The target is a PepSY-like domain-containing protein from Catalimonadaceae.

Target sequence: MRFFALTLMLSAFSLVSYGQKDIDPSAVPNVVKDAFKVEFADATDVEWELKDNHYEAEFEVNDTDYHALLDTSGKIISHKQEIEESELPAEVLTAIQNDFSDYKVDDAEKLMKDGEIYYQVELEKFLSDQEKVFSETGELRDDISYWN

Starting antibody Fv, with each chain numbered sequentially: VH: QVQLVQSGAEVKKPGASVKVSCKASGYNFTIHFMHWVRQAPGQGLEWMGTIYPGTGKTNYAQKFQGRVSMTRDTSTSTVYMELSSLRYEDTAVYYCARGLLLLASSGSSYYNNALQYWGQGTLVTVSS VL: QSVLTQPASVSGSPGQSITISCTGTSSDVGSGNGVSWYQQHPGKAPKLMIYEDSYRPSGVSSRFSGSKSGNTASLTISGLQAEDEADYYCFSSVSKYLSVFGGGTKLTVL

Co-folded model of the target and the binder:
Amino acid sequence: MRFFALTLMLSAFSLVSYGQKDIDPSAVPNVVKDAFKVEFADATDVEWELKDNHYEAEFEVNDTDYHALLDTSGKIISHKQEIEESELPAEVLTAIQNDFSDYKVDDAEKLMKDGEIYYQVELEKFLSDQEKVFSETGELRDDISYWN
Amino acid sequence: QVQLVQSGAEVKKPGASVKVSCKASGYNFTIHFMHWVRQAPGQGLEWMGTIYPGTGKTNYAQKFQGRVSMTRDTSTSTVYMELSSLRYEDTAVYYCARGLLLLASSGSSYYNNALQYWGQGTLVTVSS
Amino acid sequence: QSVLTQPASVSGSPGQSITISCTGTSSDVGSGNGVSWYQQHPGKAPKLMIYEDSYRPSGVSSRFSGSKSGNTASLTISGLQAEDEADYYCFSSVSKYLSVFGGGTKLTVL
């Protein structure tokens, strides 16, 4: 007799629960929510997460997925948006082709930090993933942490 | 509420310098590019350059390279534009304008393609 | 420096639609960077009407729409009203941190 499906359901449920850290909006300080509304007035479907004494908002603007990272005082530290692979700068695509030729771009994001634009990519090869950050000119920036 | 309040009108002689201020309030001053745009009487809008107040990094239109200096004071949330070696054709209304925070939808450019909030303008008159 | 080309003037009657063009090059309007549009009434600061080619900020009438094809961006005003009489400017990036306005278009409502 089979309860294999029930065991898999519980295992899958545990994995999903293990991966999420969304918090109730009431747990986000008003100063942070107010600063967010000022900066992203057109945002919809806002979800919040606590990350190491920072608050991350996940939201949509004009059907594009965005993320913003705010400190406890409501200062925006960085923000990013999803982009298509075709929207990566030619220099970034060239760097990927030169150094990661056997990988596919699985995800691409345009990241703003300290007035500078970066591009972060998830590179996929069969059973292997790499997360890389590039400057706008295609320089690999291993000194900059990938923003999950 | 976002506000950009500029310093008052100025009258200058040719060869002098002018420094226009723009005091920002109601938002995170350090994370938005601030642009300077001028408009001579009866003429169109002319983009002069930007400053990123968080770092003080500046970028100027080639026409103004060597004559313009943009600075900021983060303690007062104020940006400044100084134009030197003034000529009669520098007579214009000078605006500060805050860039939109959202990233461009494509390409490698930054948010400098949308000017969401504008100061009231500062008339600078260059006359002898 | 690049110049974005707009017609010097356009006109229309109340209730009609008009379109204002903004033509640049593959390195500005055609670069994939968003074009924005501004309305300016006499003696007033410009007002952002369209950003990122086609999006309206909160508070801008749905009578204003934007589009882009190749190196030409367009602002369309439907249901033309007397208060739409103003100057209109396009604005585009020419490089990472450098931008340029179009020459401007005077809209007259007859």

Every structure here is computed, and the effect of each sequence change is inferred from predictions of the interface, not measured.

The first mutant combines heavy-chain Asn28Tyr, Leu101Tyr and Leu102Trp, and it underperforms the starting design in silico. Originally, Asn28 in CDR-H1 hydrogen-bonds to target Glu39 and the backbone of Gly74. In CDR-H3, Leu101 rests against target Glu39, Phe40 and His79, and Leu102 against target Phe40, Val61 and Tyr66. The mutant cannot be placed reliably. Three larger aromatic side chains may crowd these sites, but no single swap can be blamed.

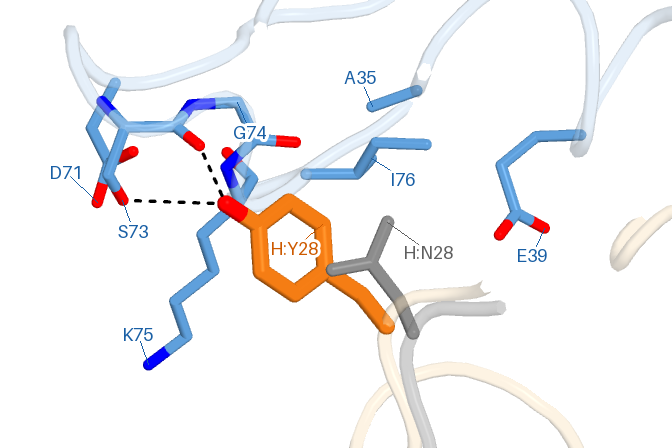
Heavy-chain Asn28Tyr near target Glu39, Gly74 and Lys75, with the old side chain in gray, the new one in orange and target residues in blue. In every panel, a dashed line is a polar contact in that particular model; the description keeps to bonds found in a majority of the models.

With heavy-chain Ser108Asp, predicted binding is weaker. This CDR-H3 serine only grazes target Lys110 and Tyr119. An aspartate could in principle pair with the lysine, but the mutant's pose is too uncertain to show that. Target Glu136 is also nearby and might repel the new charge.

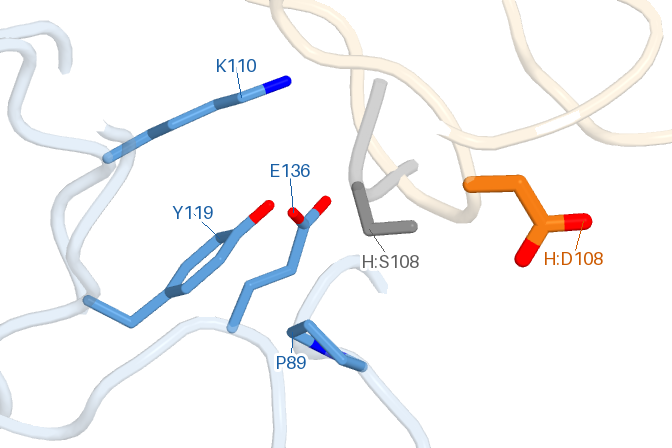
Heavy-chain Ser108Asp overlaid on the earlier pose, with target Lys110, Tyr119 and Glu136.

Heavy-chain Asn28Asp is expected to enhance affinity, and it becomes the running best. The residue keeps its backbone hydrogen bond to target Glu39, gives up its other bonds to Glu39 and Gly74, and forms a salt bridge with target Lys75. Heavy-chain Thr30 now hydrogen-bonds to that lysine too, although heavy-chain Leu102 loses touch with target Val61. Aspartate is about the size of asparagine, so the likely benefit is a complementary charge with no added bulk.

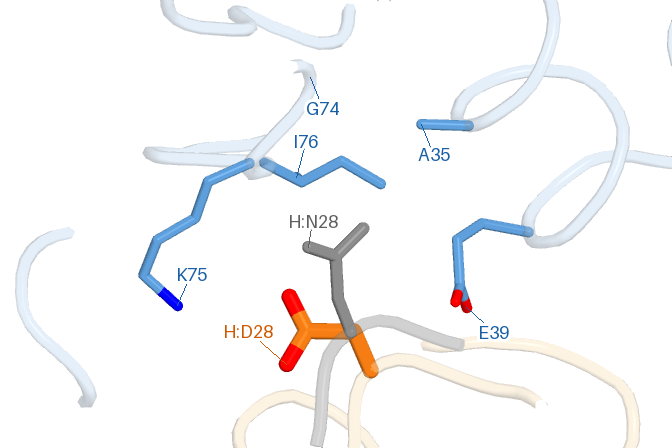
Heavy-chain Asn28Asp with target Glu39, Gly74, Lys75 and Ile76.

Swapping three heavy-chain tyrosines, as Tyr27Trp, Tyr52Leu and Tyr110Leu, sends computed binding sharply down. In the running best, Tyr52 of CDR-H2 lies against target Gly115. Tyr27 only skims target Val38 and Glu39, and heavy-chain Tyr110 is just as peripheral to target Lys110 and Ile117. No dependable pose emerges, so the loss cannot be divided among the swaps.

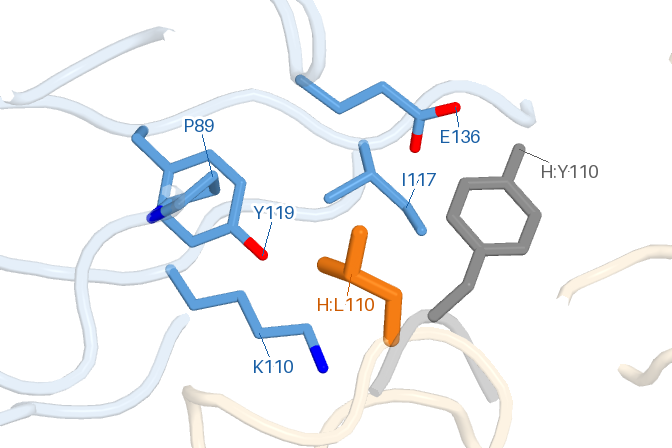
Heavy-chain Tyr110Leu with target Lys110, Ile117 and Tyr119.

For heavy-chain Tyr27Arg alone, predicted binding is much weaker. The tyrosine's faint contact with target Val38 and Glu39 doesn't explain so large a drop, and the arginine mutant has no trustworthy pose. Perhaps this particular ring supports the shape of CDR-H1, which would also fit the result with tryptophan.

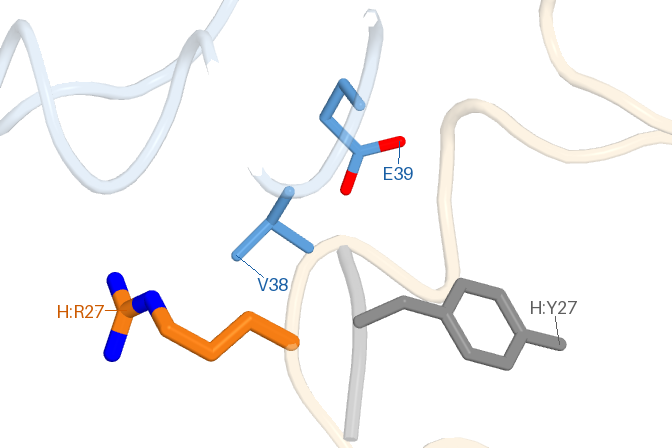
Heavy-chain Tyr27Arg superimposed on the earlier pose, beside target Val38 and Glu39.

Heavy-chain Ser106Asn leaves computed binding essentially unchanged and is not carried forward. Both side chains sit at the fringe of target Glu87 and Lys110. Heavy-chain Leu103 picks up a contact with target Gln81, to no evident benefit. This spot in CDR-H3 seems to have room for either small polar residue.

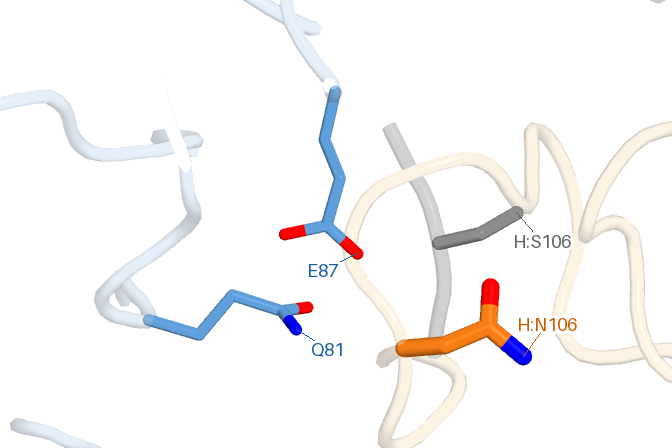
Heavy-chain Ser106Asn with target Gln81 and Glu87.

A mutant carrying heavy-chain Phe33Leu and Tyr52Ala plus light-chain Tyr97Phe underperforms badly in silico. Beforehand, the two heavy-chain rings cover target Met112 and Gly115 respectively, while the light-chain tyrosine leans on target Glu136 and hydrogen-bonds to it. The swaps remove both heavy-chain rings and the light-chain hydroxyl, and the binding mode becomes uncertain. Any of those losses could contribute.

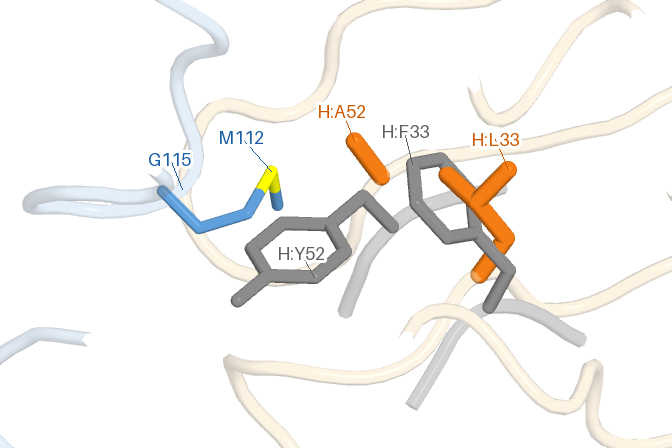
Heavy-chain Tyr52Ala and Phe33Leu with target Met112 and Gly115.

On its own, heavy-chain Tyr52Glu is expected to reduce affinity greatly. The tyrosine's contact is with target Gly115, and because glycine has no side chain, a flat ring can lie close against its backbone. Glutamate offers no such face and brings negative charge toward a loop flanked by target Asp114 and Glu116. Both are plausible causes, though the mutant's placement is unresolved.

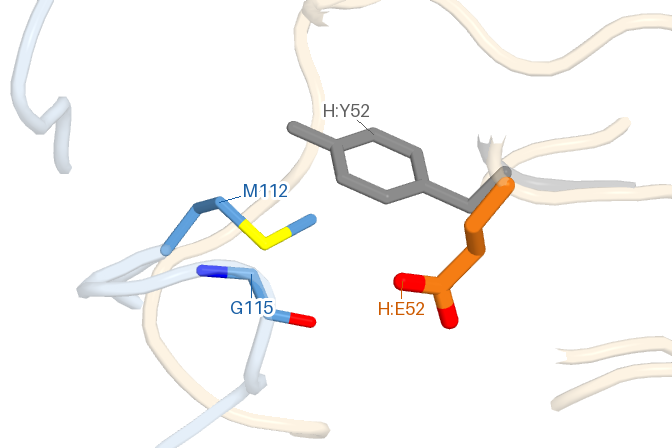
Heavy-chain Tyr52Glu laid over the earlier pose, with target Met112 and Gly115.

With heavy-chain Tyr52Val, predicted binding is far weaker, again without a reliable pose. Valine is uncharged, so repulsion cannot be the whole explanation at this position. Glutamate, valine, leucine and alanine all lack a broad ring, which suggests that covering target Gly115 takes the shape and reach of tyrosine, beyond simple hydrophobicity.

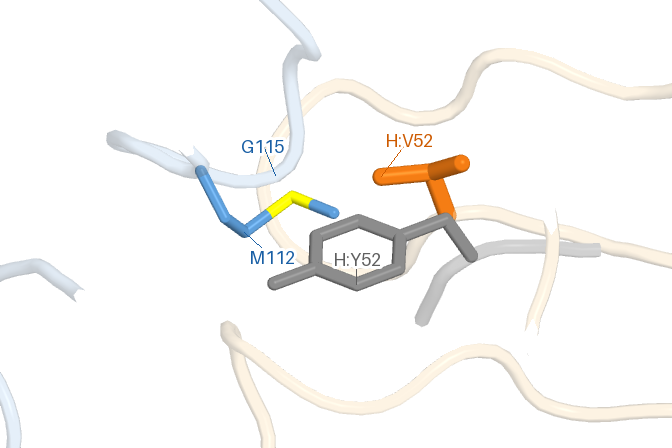
Heavy-chain Tyr52Val with target Met112 and Gly115.

Heavy-chain Ser105Pro outperforms the running best in silico and takes its place. The serine brushes target Gln81, whereas the proline lightly meets target Thr64 and Tyr66. Elsewhere, heavy-chain Leu102 regains target Val61, and light-chain Lys96 forms a salt bridge with target Glu116. Proline restricts the backbone, so it may help by holding CDR-H3 in a shape that seats the neighboring leucines well.

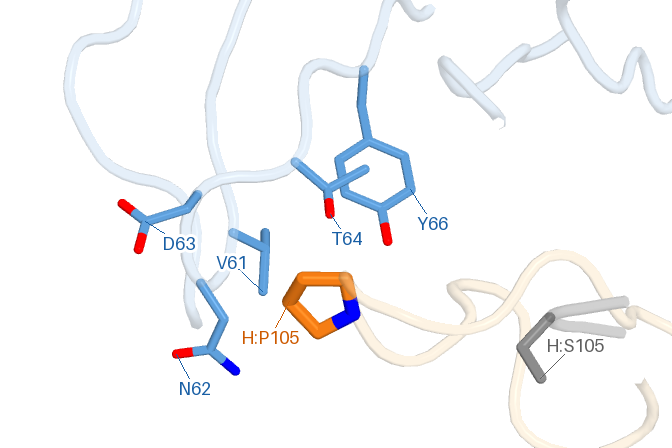
Heavy-chain Ser105Pro with target Val61, Thr64 and Tyr66, the old binder overlaid on the new pose.

Computed binding goes down when heavy-chain Gly26Gln and Leu101Arg are combined with light-chain Tyr55Lys. Heavy-chain position 26 stays marginal to target Val38. Arg101 fails to keep the leucine's hold on target Phe40 and His79, and light-chain Lys55 drops the tyrosine's contact with target Asn62. Heavy-chain Leu102 also leaves target Val61 and Tyr66, and heavy-chain Leu103 loses its backbone bond to that tyrosine. Long charged side chains appear to be poor substitutes for these close-fitting ones, though the swaps are not tested separately.

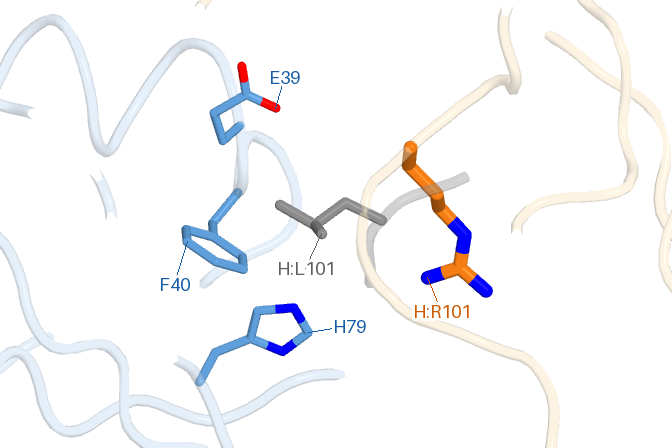
Heavy-chain Leu101Arg with target Glu39, Phe40 and His79.

For the heavy-chain triple Thr30Asp, Ile31Val and Gln116Asp, predicted binding is stronger, and all three swaps pass into the new running best. Asp30 turns a hydrogen bond with target Lys75 into a salt bridge. The smaller Val31 stays against target Ile76 but releases Glu39, while heavy-chain Asp28 settles against target Glu39 and Lys75 and hydrogen-bonds to the backbone of Ile76. Heavy-chain position 116 has no lasting contact with the target before or after. A closer, better charge-matched CDR-H1 is the likeliest explanation, but the individual shares are unknown.

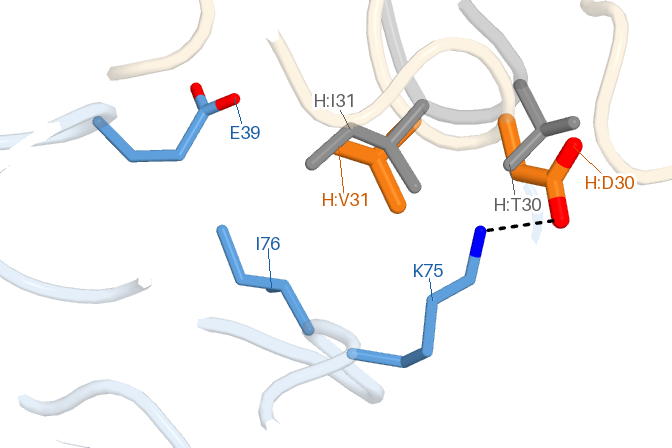
Heavy-chain Ile31Val and Thr30Asp with target Glu39, Lys75 and Ile76.

Light-chain Ser99Met performs about the same in silico, so the serine stays. Neither residue at this CDR-L3 position engages the target consistently. Light-chain Lys96 gains a salt bridge to target Glu136, while heavy-chain Tyr111 loses its hydrogen bond to that glutamate and heavy-chain Leu102 slips off target Phe59. These indirect shifts may roughly cancel.

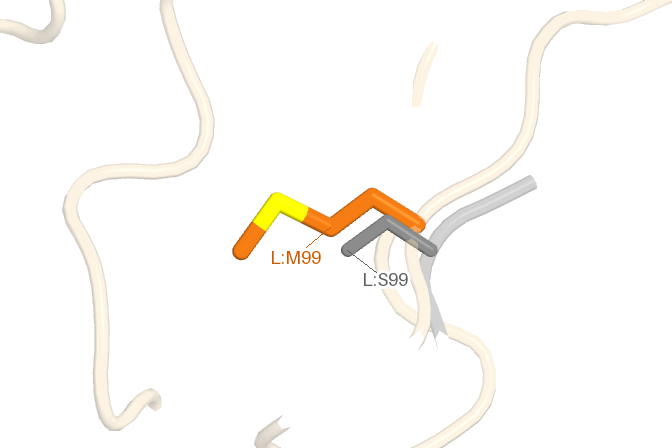
Light-chain Ser99Met, with no target residue near enough to be drawn.

Heavy-chain Phe33Asn is expected to reduce affinity substantially. In the running best the phenylalanine sits against target Gly115, but the shorter, polar asparagine makes no persistent contact. Heavy-chain Leu102 also loses target Phe59. As at heavy-chain position 52, a broad ring seems to suit this glycine-containing loop of the target.

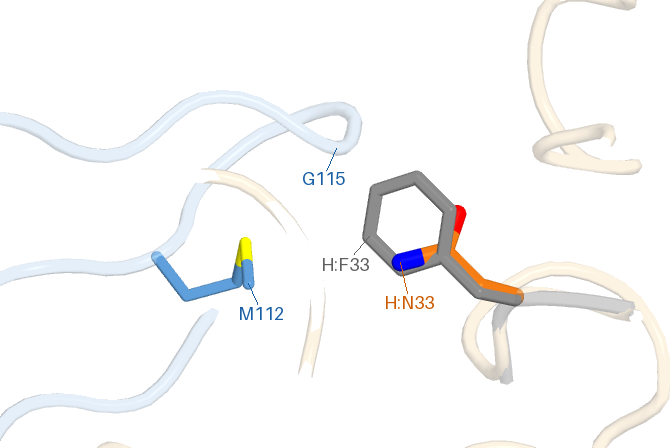
Heavy-chain Phe33Asn with target Met112 and Gly115.

Heavy-chain Phe33Tyr, Tyr52Ser and Ser106Lys together bring computed binding a long way down. Tyr33 reaches target Met112 and hydrogen-bonds to the backbone of Gly115, but Ser52 retains only a trace of the tyrosine's contact with target Asp114 and Gly115. Lys106 merely grazes target Glu87. Farther away, heavy-chain Asp28 sits less snugly against target Glu39 and Lys75. Given the single swaps at position 52, losing that ring is the main suspect, and the effects of Tyr33 and Lys106 remain open.

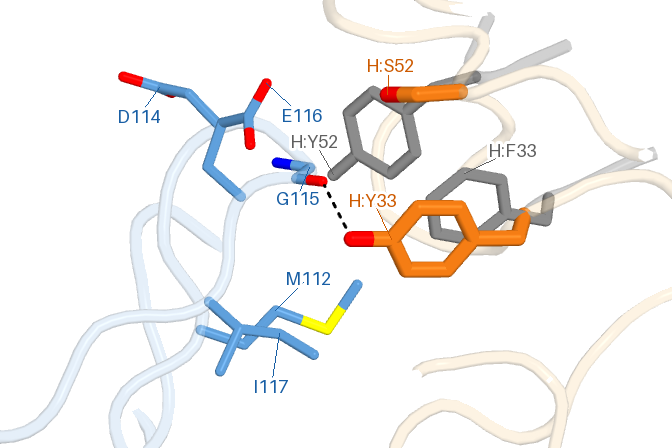
Heavy-chain Phe33Tyr and Tyr52Ser with target Met112, Asp114 and Gly115.

Heavy-chain Asp28Asn, Asp30Thr and Val31Ile restore the starting CDR-H1, and predicted binding is much weaker. Both salt bridges to target Lys75 disappear, as do the bond from heavy-chain position 28 to the backbone of target Ile76 and the backbone bond from heavy-chain Leu101 to target His79. Ile31 touches target Glu39 again. Heavy-chain Pro105 and Asp116 are still present, so the result supports the three CDR-H1 swaps as a group, probably through their grip on the lysine.

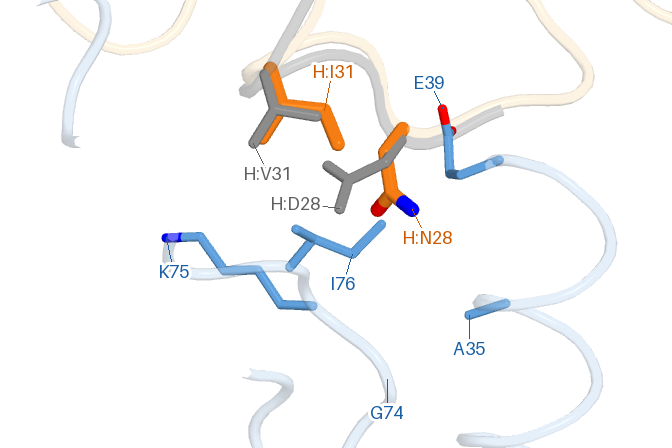
Heavy-chain Asp28Asn and Val31Ile with target Glu39, Lys75 and Ile76.

Heavy-chain Ala104Asp underperforms by a wide margin in silico. The alanine hydrogen-bonds to target Lys110 through its backbone, which an aspartate could also do, yet the mutant has no well-defined pose. The side chain may be too large or too charged for a site with target Asp65 and Glu82 nearby.

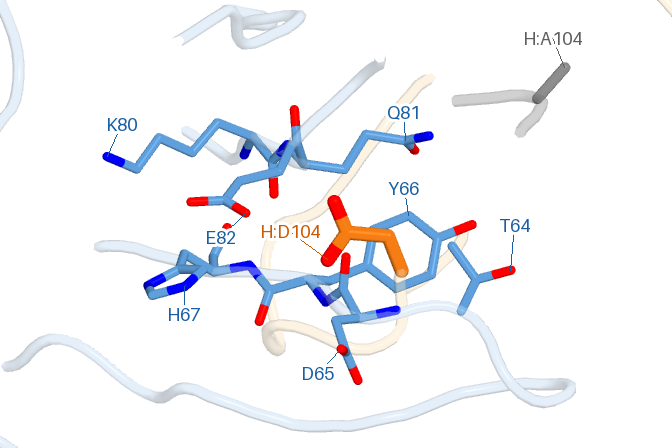
Heavy-chain Ala104Asp overlaid on the earlier pose, with target Asp65, Tyr66, Gln81 and Glu82.

The best design overall carries heavy-chain Asn28Asp, Thr30Asp, Ile31Val, Ser105Pro and Gln116Asp, with the light chain unchanged. Its interface is modelled with confidence, and its predicted binding is far stronger than that of the starting design.

Final sequence: VH: QVQLVQSGAEVKKPGASVKVSCKASGYDFDVHFMHWVRQAPGQGLEWMGTIYPGTGKTNYAQKFQGRVSMTRDTSTSTVYMELSSLRYEDTAVYYCARGLLLLAPSGSSYYNNALDYWGQGTLVTVSS VL: QSVLTQPASVSGSPGQSITISCTGTSSDVGSGNGVSWYQQHPGKAPKLMIYEDSYRPSGVSSRFSGSKSGNTASLTISGLQAEDEADYYCFSSVSKYLSVFGGGTKLTVL

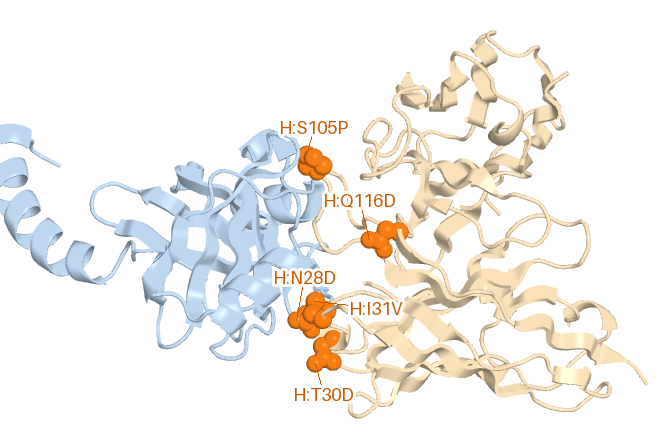
The whole final complex, with the target in pale blue, the binder in pale orange and side chains that differ from the start as orange spheres.

Against this target, the predictions favor short acidic side chains at heavy-chain positions 28 and 30, facing target Lys75, with the clearest evidence for Asp28. Beside them, heavy-chain Val31 meets target Ile76 and heavy-chain His32 hydrogen-bonds to target Glu39. They also favor aromatic rings at heavy-chain positions 33 and 52 over target Gly115, with heavy-chain Lys57 pairing with target Glu116.

In CDR-H3, the preferred arrangement keeps Leu101, Leu102 and Leu103 across target Phe40, Phe59, Val61, Tyr66, His79 and Met112, followed by a small alanine at 104 and proline at 105. On the light chain, Tyr51 and Tyr55 attend to target Asn62.

The predictions argue against giving up the rings at heavy-chain 33 or 52, replacing heavy-chain Tyr27 despite its sparse contacts, and putting aspartate at heavy-chain 104 or 108. Bulky or charged replacements for heavy-chain Leu101 and bulky ones for Leu102 also look unpromising, though they appear only in combinations. Added negative charge pays off in the models around target Lys75, but not at the other contact sites where it is tried.